# Mutating a minibinder against a Pedobacter cryoconitis isomerase

The target is an isomerase from Pedobacter cryoconitis, possibly a single domain of it.

Target sequence: MQTIEESITQYGKAWSTKGLENIKMALKNCWTPVSTYVDTQNDMITGIDDLAAHINELHEQTPGNKLQQLSKVDHHHNSGRFSWEFTGPDGKKIPGMDFLEFNDQNQITSIVGFFGPFTDL

Starting binder sequence: SRNEIFVEIMRKKIARMKYLAKELEKYGVEHLELVYVIIRSNEGIVKNVDESPEEISLEDLEKRVGAAERFIEKLERMLEKRKRELAQ

Backbone model:
Amino acid sequence: MQTIEESITQYGKAWSTKGLENIKMALKNCWTPVSTYVDTQNDMITGIDDLAAHINELHEQTPGNKLQQLSKVDHHHNSGRFSWEFTGPDGKKIPGMDFLEFNDQNQITSIVGFFGPFTDL
Amino acid sequence: SRNEIFVEIMRKKIARMKYLAKELEKYGVEHLELVYVIIRSNEGIVKNVDESPEEISLEDLEKRVGAAERFIEKLERMLEKRKRELAQ
């Protein structure tokens, strides 16, 4: 059984993978048919096929993008968080973080993504 | 040329993207950094084709124009959703 850290590595690899079928394969062991993804710009996406289609579309929209995990996964009680950085084809960097939930098999069951720094009071 | 046709089409789509991004800002949508990255990505593609001595293939033209239109439709859905939220 893989660790949650390994699942997040596989998840991150999916975002760096080109081609719809390759992306689905990268998600195979870290995502489930009922897992959900939502972020600042996107309504909820459910399941492997729809998340893979979304990742593929981002690559189509921003050829040459990079997405890199910047922190370890901090986790407790089947919930976790980590930070990341998206780099667009023009070199613009967008920081962000993900909140996640995962099951006892360390499959990710939900991701909630937040773009950008916290807004000041 | 096909390059000129592509550039003309895409400049209109990029103008539409920019208009929609400004509308989203007007209606209080925050964190549009990715939207602007996508707009600049399209501008870069157009510049490369405009400056290229080689003609863009019909397949690549259709692919790029299609991706731009799908992005415009996404922005339109985001804007409509925000307008509905504010009307509650």

All structures and effects here come from computational prediction, and real binding may differ.

Mutant 1. Changing lysine 74 to phenylalanine, in the binder's third helix, leaves the prediction about level with the starting design, our first incumbent. The lysine hydrogen-bonds to target Asn42, whereas the ring rests against target Gln41. One contact seems to pay for the other, and Lys74 stays.

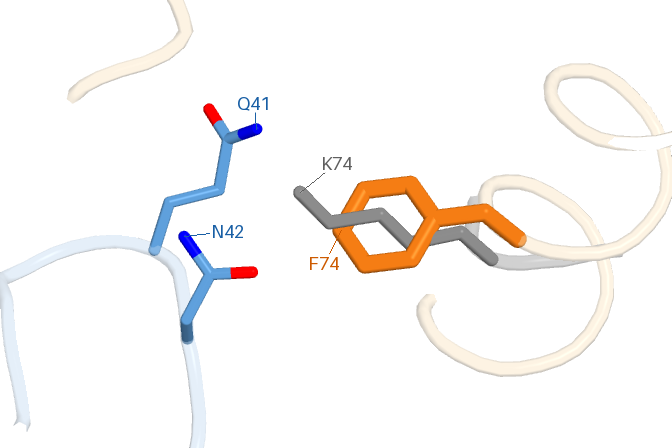
Lysine 74 to phenylalanine near target Gln41 and Asn42, with the old side chain gray, the new one orange and target residues blue. Only one of the repeated predictions is pictured each time, with dashes for its possible hydrogen bonds; the text counts only contacts that most of the models share.

Mutant 2. Leucine 34 to asparagine, in the second helix, gives a predicted loss. The leucine nestles among the target's hydrophobic Leu58, Phe86, Ile94 and Phe115. Asparagine keeps only Phe115 of these and adds target Gln41. A polar amide is probably a poor filling for so oily a patch.

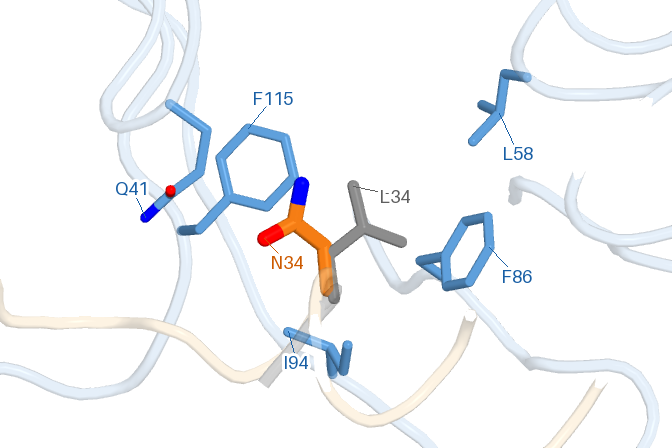
Leucine 34 to asparagine, with target Gln41, Leu58, Phe86, Ile94 and Phe115.

Mutant 3. With alanine 67 to lysine, in the third helix, the predicted loss is large. Lysine forms a salt bridge with target Glu60, but the alanine's backbone hydrogen bond to target Gln61 disappears, as does binder Phe71's packing on that glutamine. The long side chain may crowd a close approach, at a cost the new charge pair cannot repay.

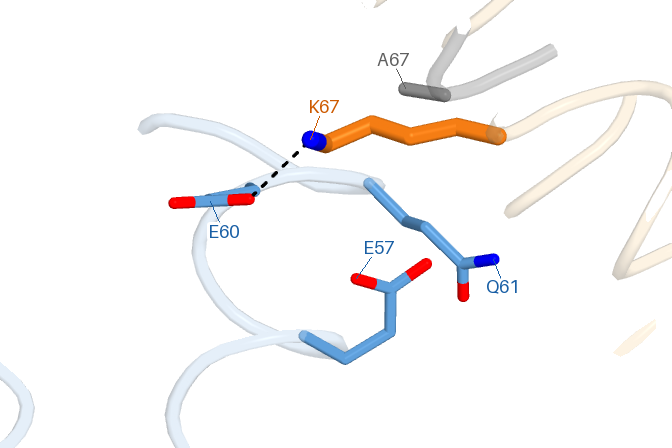
Alanine 67 to lysine, with target Glu57, Glu60 and Gln61.

Mutant 4. Histidine 31 to asparagine, in a binder loop, makes no real difference to the prediction. Both residues make a backbone hydrogen bond with target Gln41. Asparagine gives up the histidine's bond to the backbone of target Phe115 and leans on target Thr40 instead, apparently an even trade. The incumbent keeps His31.

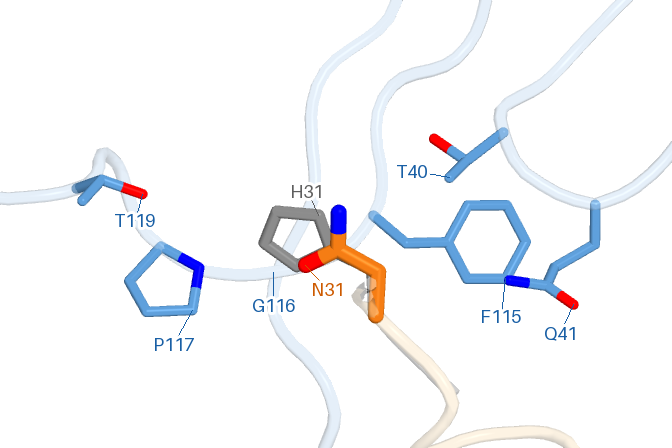
Histidine 31 to asparagine, with target Thr40, Gln41, Phe115, Gly116, Pro117 and Thr119.

Mutant 5. Replacing phenylalanine 71 with leucine, in the third helix, brings a predicted loss. The ring lies against target Gln61, which leucine only grazes. Both are hydrophobic, so the difference probably lies in reach and shape: a flat ring can cover more of a glutamine side chain.

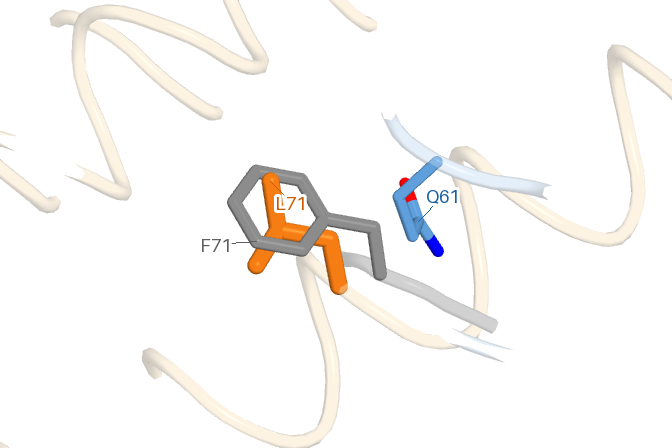
Phenylalanine 71 to leucine beside target Gln61.

Mutant 6. Glutamate 33 to glycine, in the second helix, is a predicted loss. Though charged at its tip, glutamate has a nonpolar stem, and it packs against target Ile94. Glycine leaves almost none of that contact, and its flexibility may also weaken the helix.

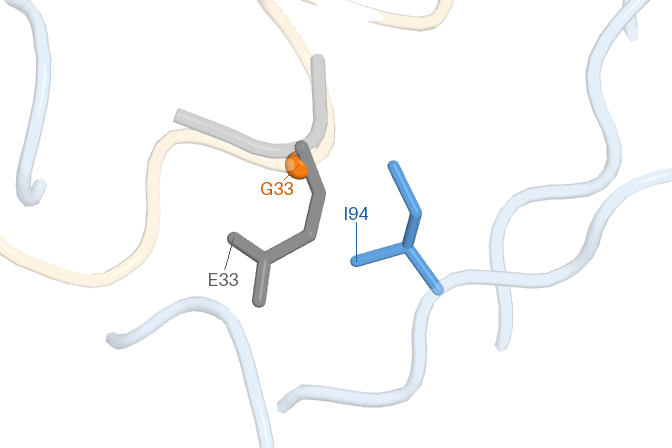
Glutamate 33 to glycine beside target Ile94.

Mutant 7. Valine 37 to serine, also in the second helix, yields a predicted gain. Valine presses against target Lys92 and Ile94, while serine only brushes target Thr62, Phe86, Gly88 and Ile94. Binder Leu34 also picks up target Gln41. The serine's own contacts hardly explain the result, though a smaller residue may let the helix settle better. This mutant becomes the incumbent.

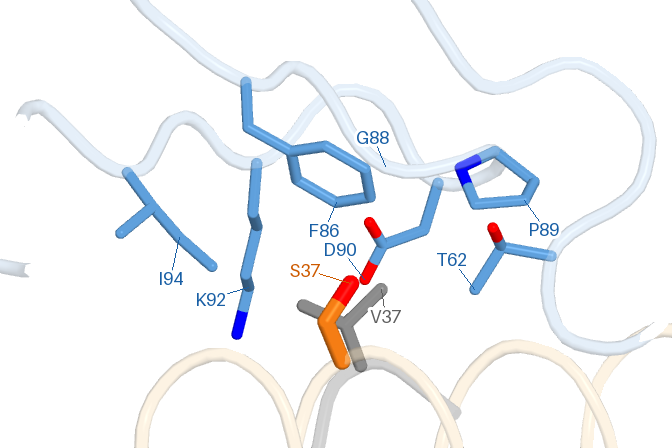
Valine 37 to serine, with target Thr62, Phe86, Gly88, Pro89, Asp90, Lys92 and Ile94.

Mutant 8. A predicted loss follows from methionine 10 to leucine, in the first helix. Neither residue makes lasting contact with the target, yet binder Ile45 loses its packing on target Pro63. The effect is presumably indirect, perhaps passed along through the packing of the binder's own helices.

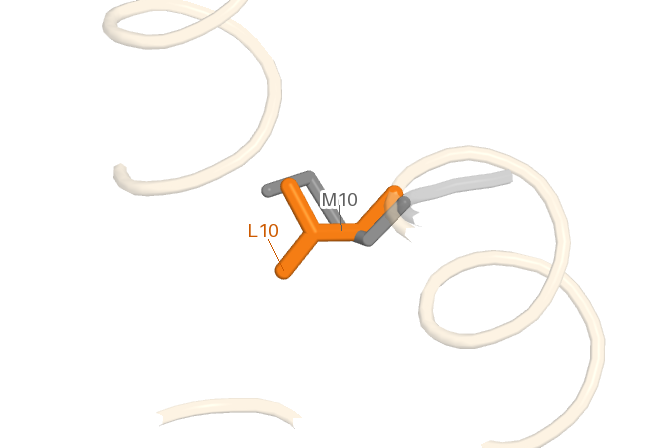
Methionine 10 to leucine, with no target residue near enough to draw.

Mutant 9. Arginine 64 to glutamine, in the third helix, produces a predicted loss. Arginine forms both a salt bridge with target Glu60 and a hydrogen bond to its backbone. The shorter, neutral glutamine scarcely reaches it, and binder Ala67's backbone bond to target Gln61 also goes. Arginine's length and charged tip seem to suit this acidic spot.

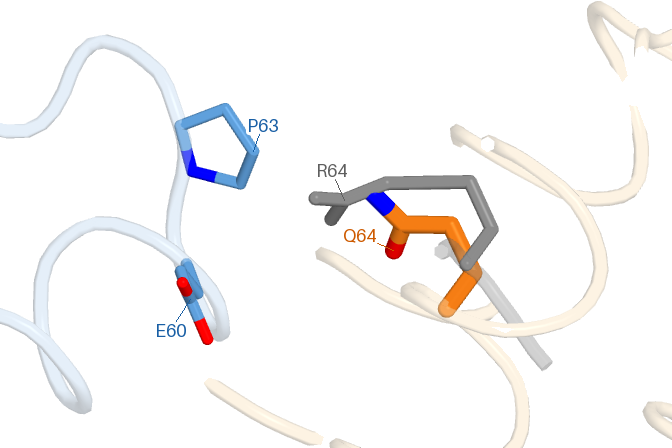
Arginine 64 to glutamine, with target Glu60 and Pro63.

Mutant 10. Changing arginine 40 to leucine, in the second helix, causes a large predicted loss. Arginine pairs with target Asp90, despite the like charge of target Lys92 nearby, whereas leucine finds no stable partner. The binder shifts: its Glu30 and His31 bond to target Thr119 and Pro117 respectively, while its Glu33 leaves target Ile94. The salt bridge probably helps hold the binder in position.

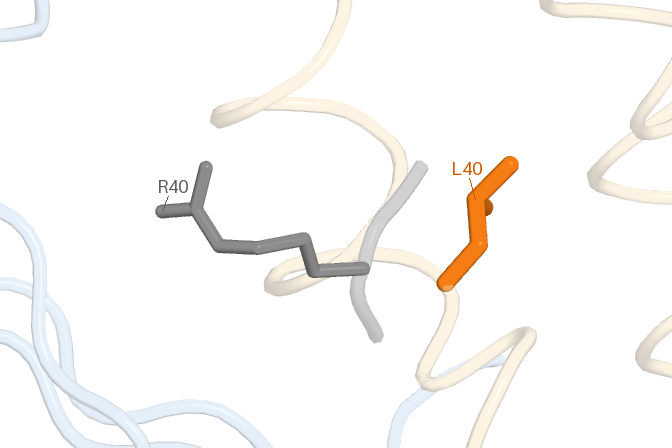
Arginine 40 to leucine, with the old binder overlaid on the new pose and no target residue near enough to draw.

Mutant 11. For serine 41 to aspartate, one step along that helix, the model again predicts a large loss. Serine hydrogen-bonds to the backbone of target Gln61 and fits against target Thr62 and Pro89. Aspartate retains only Pro89, while binder Leu34 loses target Leu58 and binder Ile38 loses target Gln61. A carboxylate cannot donate a hydrogen bond as a hydroxyl can, and its charge is probably costly to bury here.

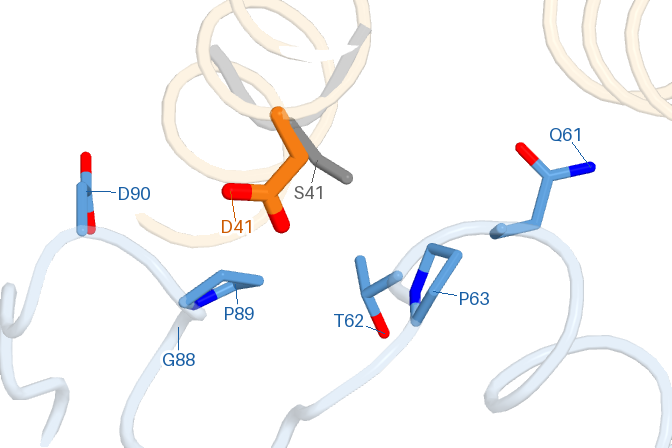
Serine 41 to aspartate, with target Gln61, Thr62, Pro63, Gly88, Pro89 and Asp90.

Mutant 12. Asparagine 42 to phenylalanine, in the binder's second helix, delivers a predicted gain. The asparagine makes only glancing contact with target Gln61, but the ring packs against it. Binder Lys63 also adds packing on target Glu60, although binder Ala67 loses its backbone bond to target Gln61. Broader coverage of the glutamine plausibly outweighs that bond. The new incumbent carries both Ser37 and Phe42.

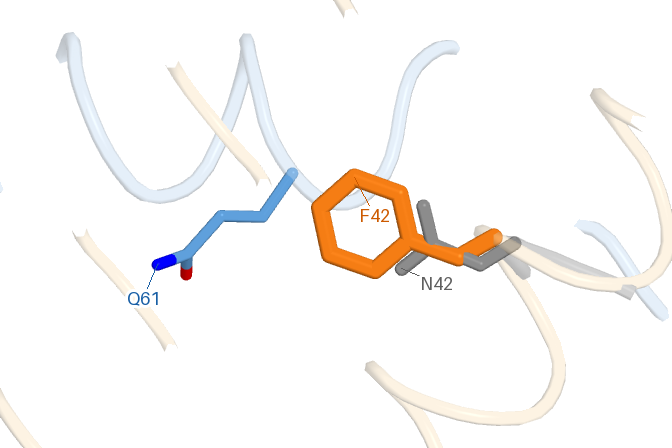
Binder asparagine 42 to phenylalanine beside target Gln61.

Mutant 13. Arginine 64 to glutamine, now made in this incumbent, is once more a predicted loss. Here arginine's contact is a hydrogen bond to the backbone of target Glu60, which glutamine fails to keep. Binder Arg70 gains a salt bridge to that glutamate as binder Lys63 loses one. The backbone bond is missing in both glutamine mutants, suggesting that reach matters beyond charge alone.

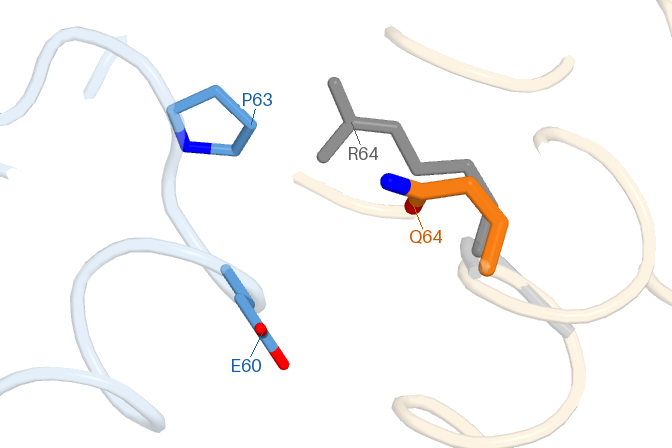
Arginine 64 to glutamine in the Phe42 binder, with target Glu60 and Pro63.

Mutant 14. Changing binder leucine 61 to alanine, in the third helix, is neutral in the prediction. Neither side chain holds a contact with the target, so the lost bulk apparently matters little to the interface. The incumbent stands.

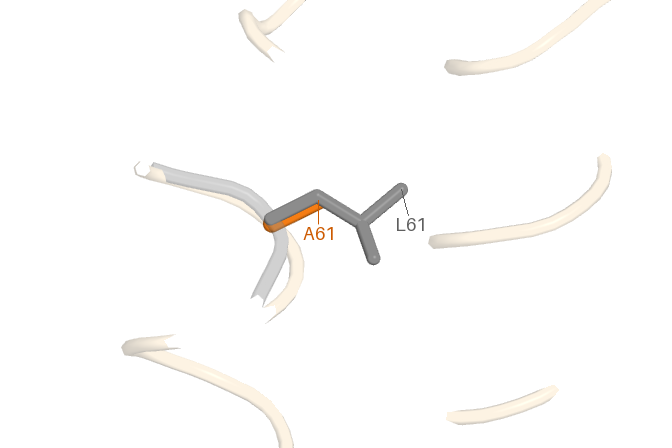
Binder leucine 61 to alanine, with no target residue near enough to draw.

Mutant 15. Aspartate 50 to glutamate, in the second helix, leaves the predicted outcome essentially unchanged. The mutation keeps the charge and adds one carbon at a position that does not engage the target in either form. Asp50 is retained.

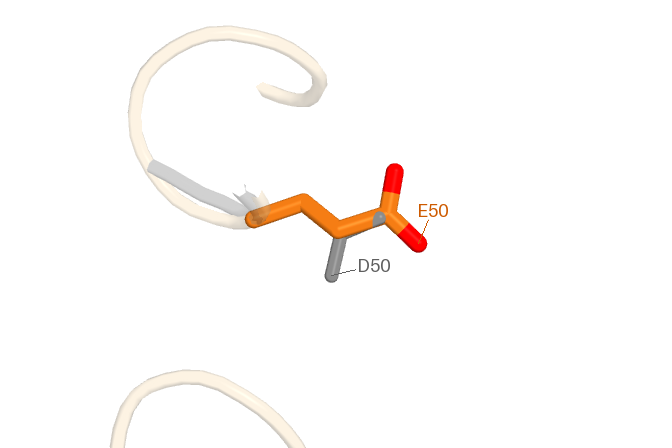
Aspartate 50 to glutamate, with no target residue near enough to draw.

Mutant 16. Phenylalanine 42 to leucine, in the second helix, results in a large predicted loss. Like the original asparagine, leucine hardly meets target Gln61. Binder Arg70 also stops packing on target Glu57, and new contacts from binder His31 and Val35 do not compensate. As at position 71, the ring's size and flatness seem to supply what hydrophobicity alone cannot.

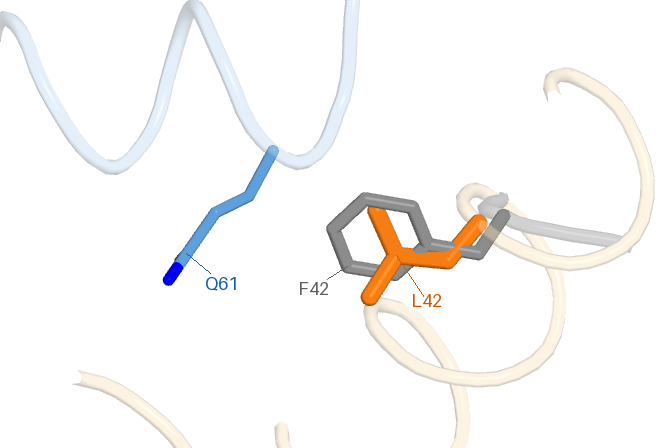
Phenylalanine 42 to leucine beside target Gln61.

The best design overall is mutant 12, which combines valine 37 to serine with asparagine 42 to phenylalanine. It shows a large predicted gain over the start, and its interface is modelled with confidence.

Final binder sequence: SRNEIFVEIMRKKIARMKYLAKELEKYGVEHLELVYSIIRSFEGIVKNVDESPEEISLEDLEKRVGAAERFIEKLERMLEKRKRELAQ

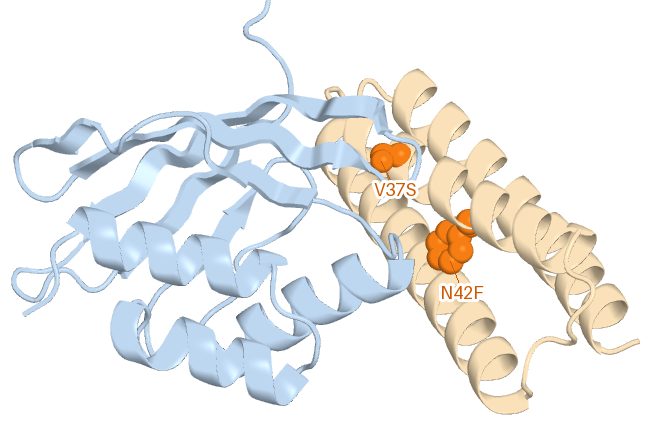
The final complex, with the target pale blue, the binder pale orange and the side chains that differ from the start as orange spheres.

The predictions favor a binder whose second helix carries the central packing. Leu34 supplies a hydrophobic side chain for target Phe86, Ile94 and Phe115, and Glu33 adds cover for target Ile94. Position 37 does better with serine than valine, and position 41 suits a small hydrogen-bond donor for the backbone of target Gln61. Binder Ile38 and an aromatic ring at 42 pack on that glutamine. Phenylalanine also outperforms leucine at 71, although its contact is not among those of the final model.

Around this center, the predictions favor long, positive side chains facing the target's acids: binder Arg40 at target Asp90, and binder Lys63 and Arg64 at target Glu60. Binder Arg70 and Lys81 also pair with target Glu57 and Asp43, though neither is tested by mutation.

The changes to avoid, according to the model, are a polar amide at binder position 34, glycine at 33, an acid at 41, lysine in place of the small Ala67, leucine for either ring, and removal of Arg40 or Arg64. Met10 is also best kept, even though it lies off the interface.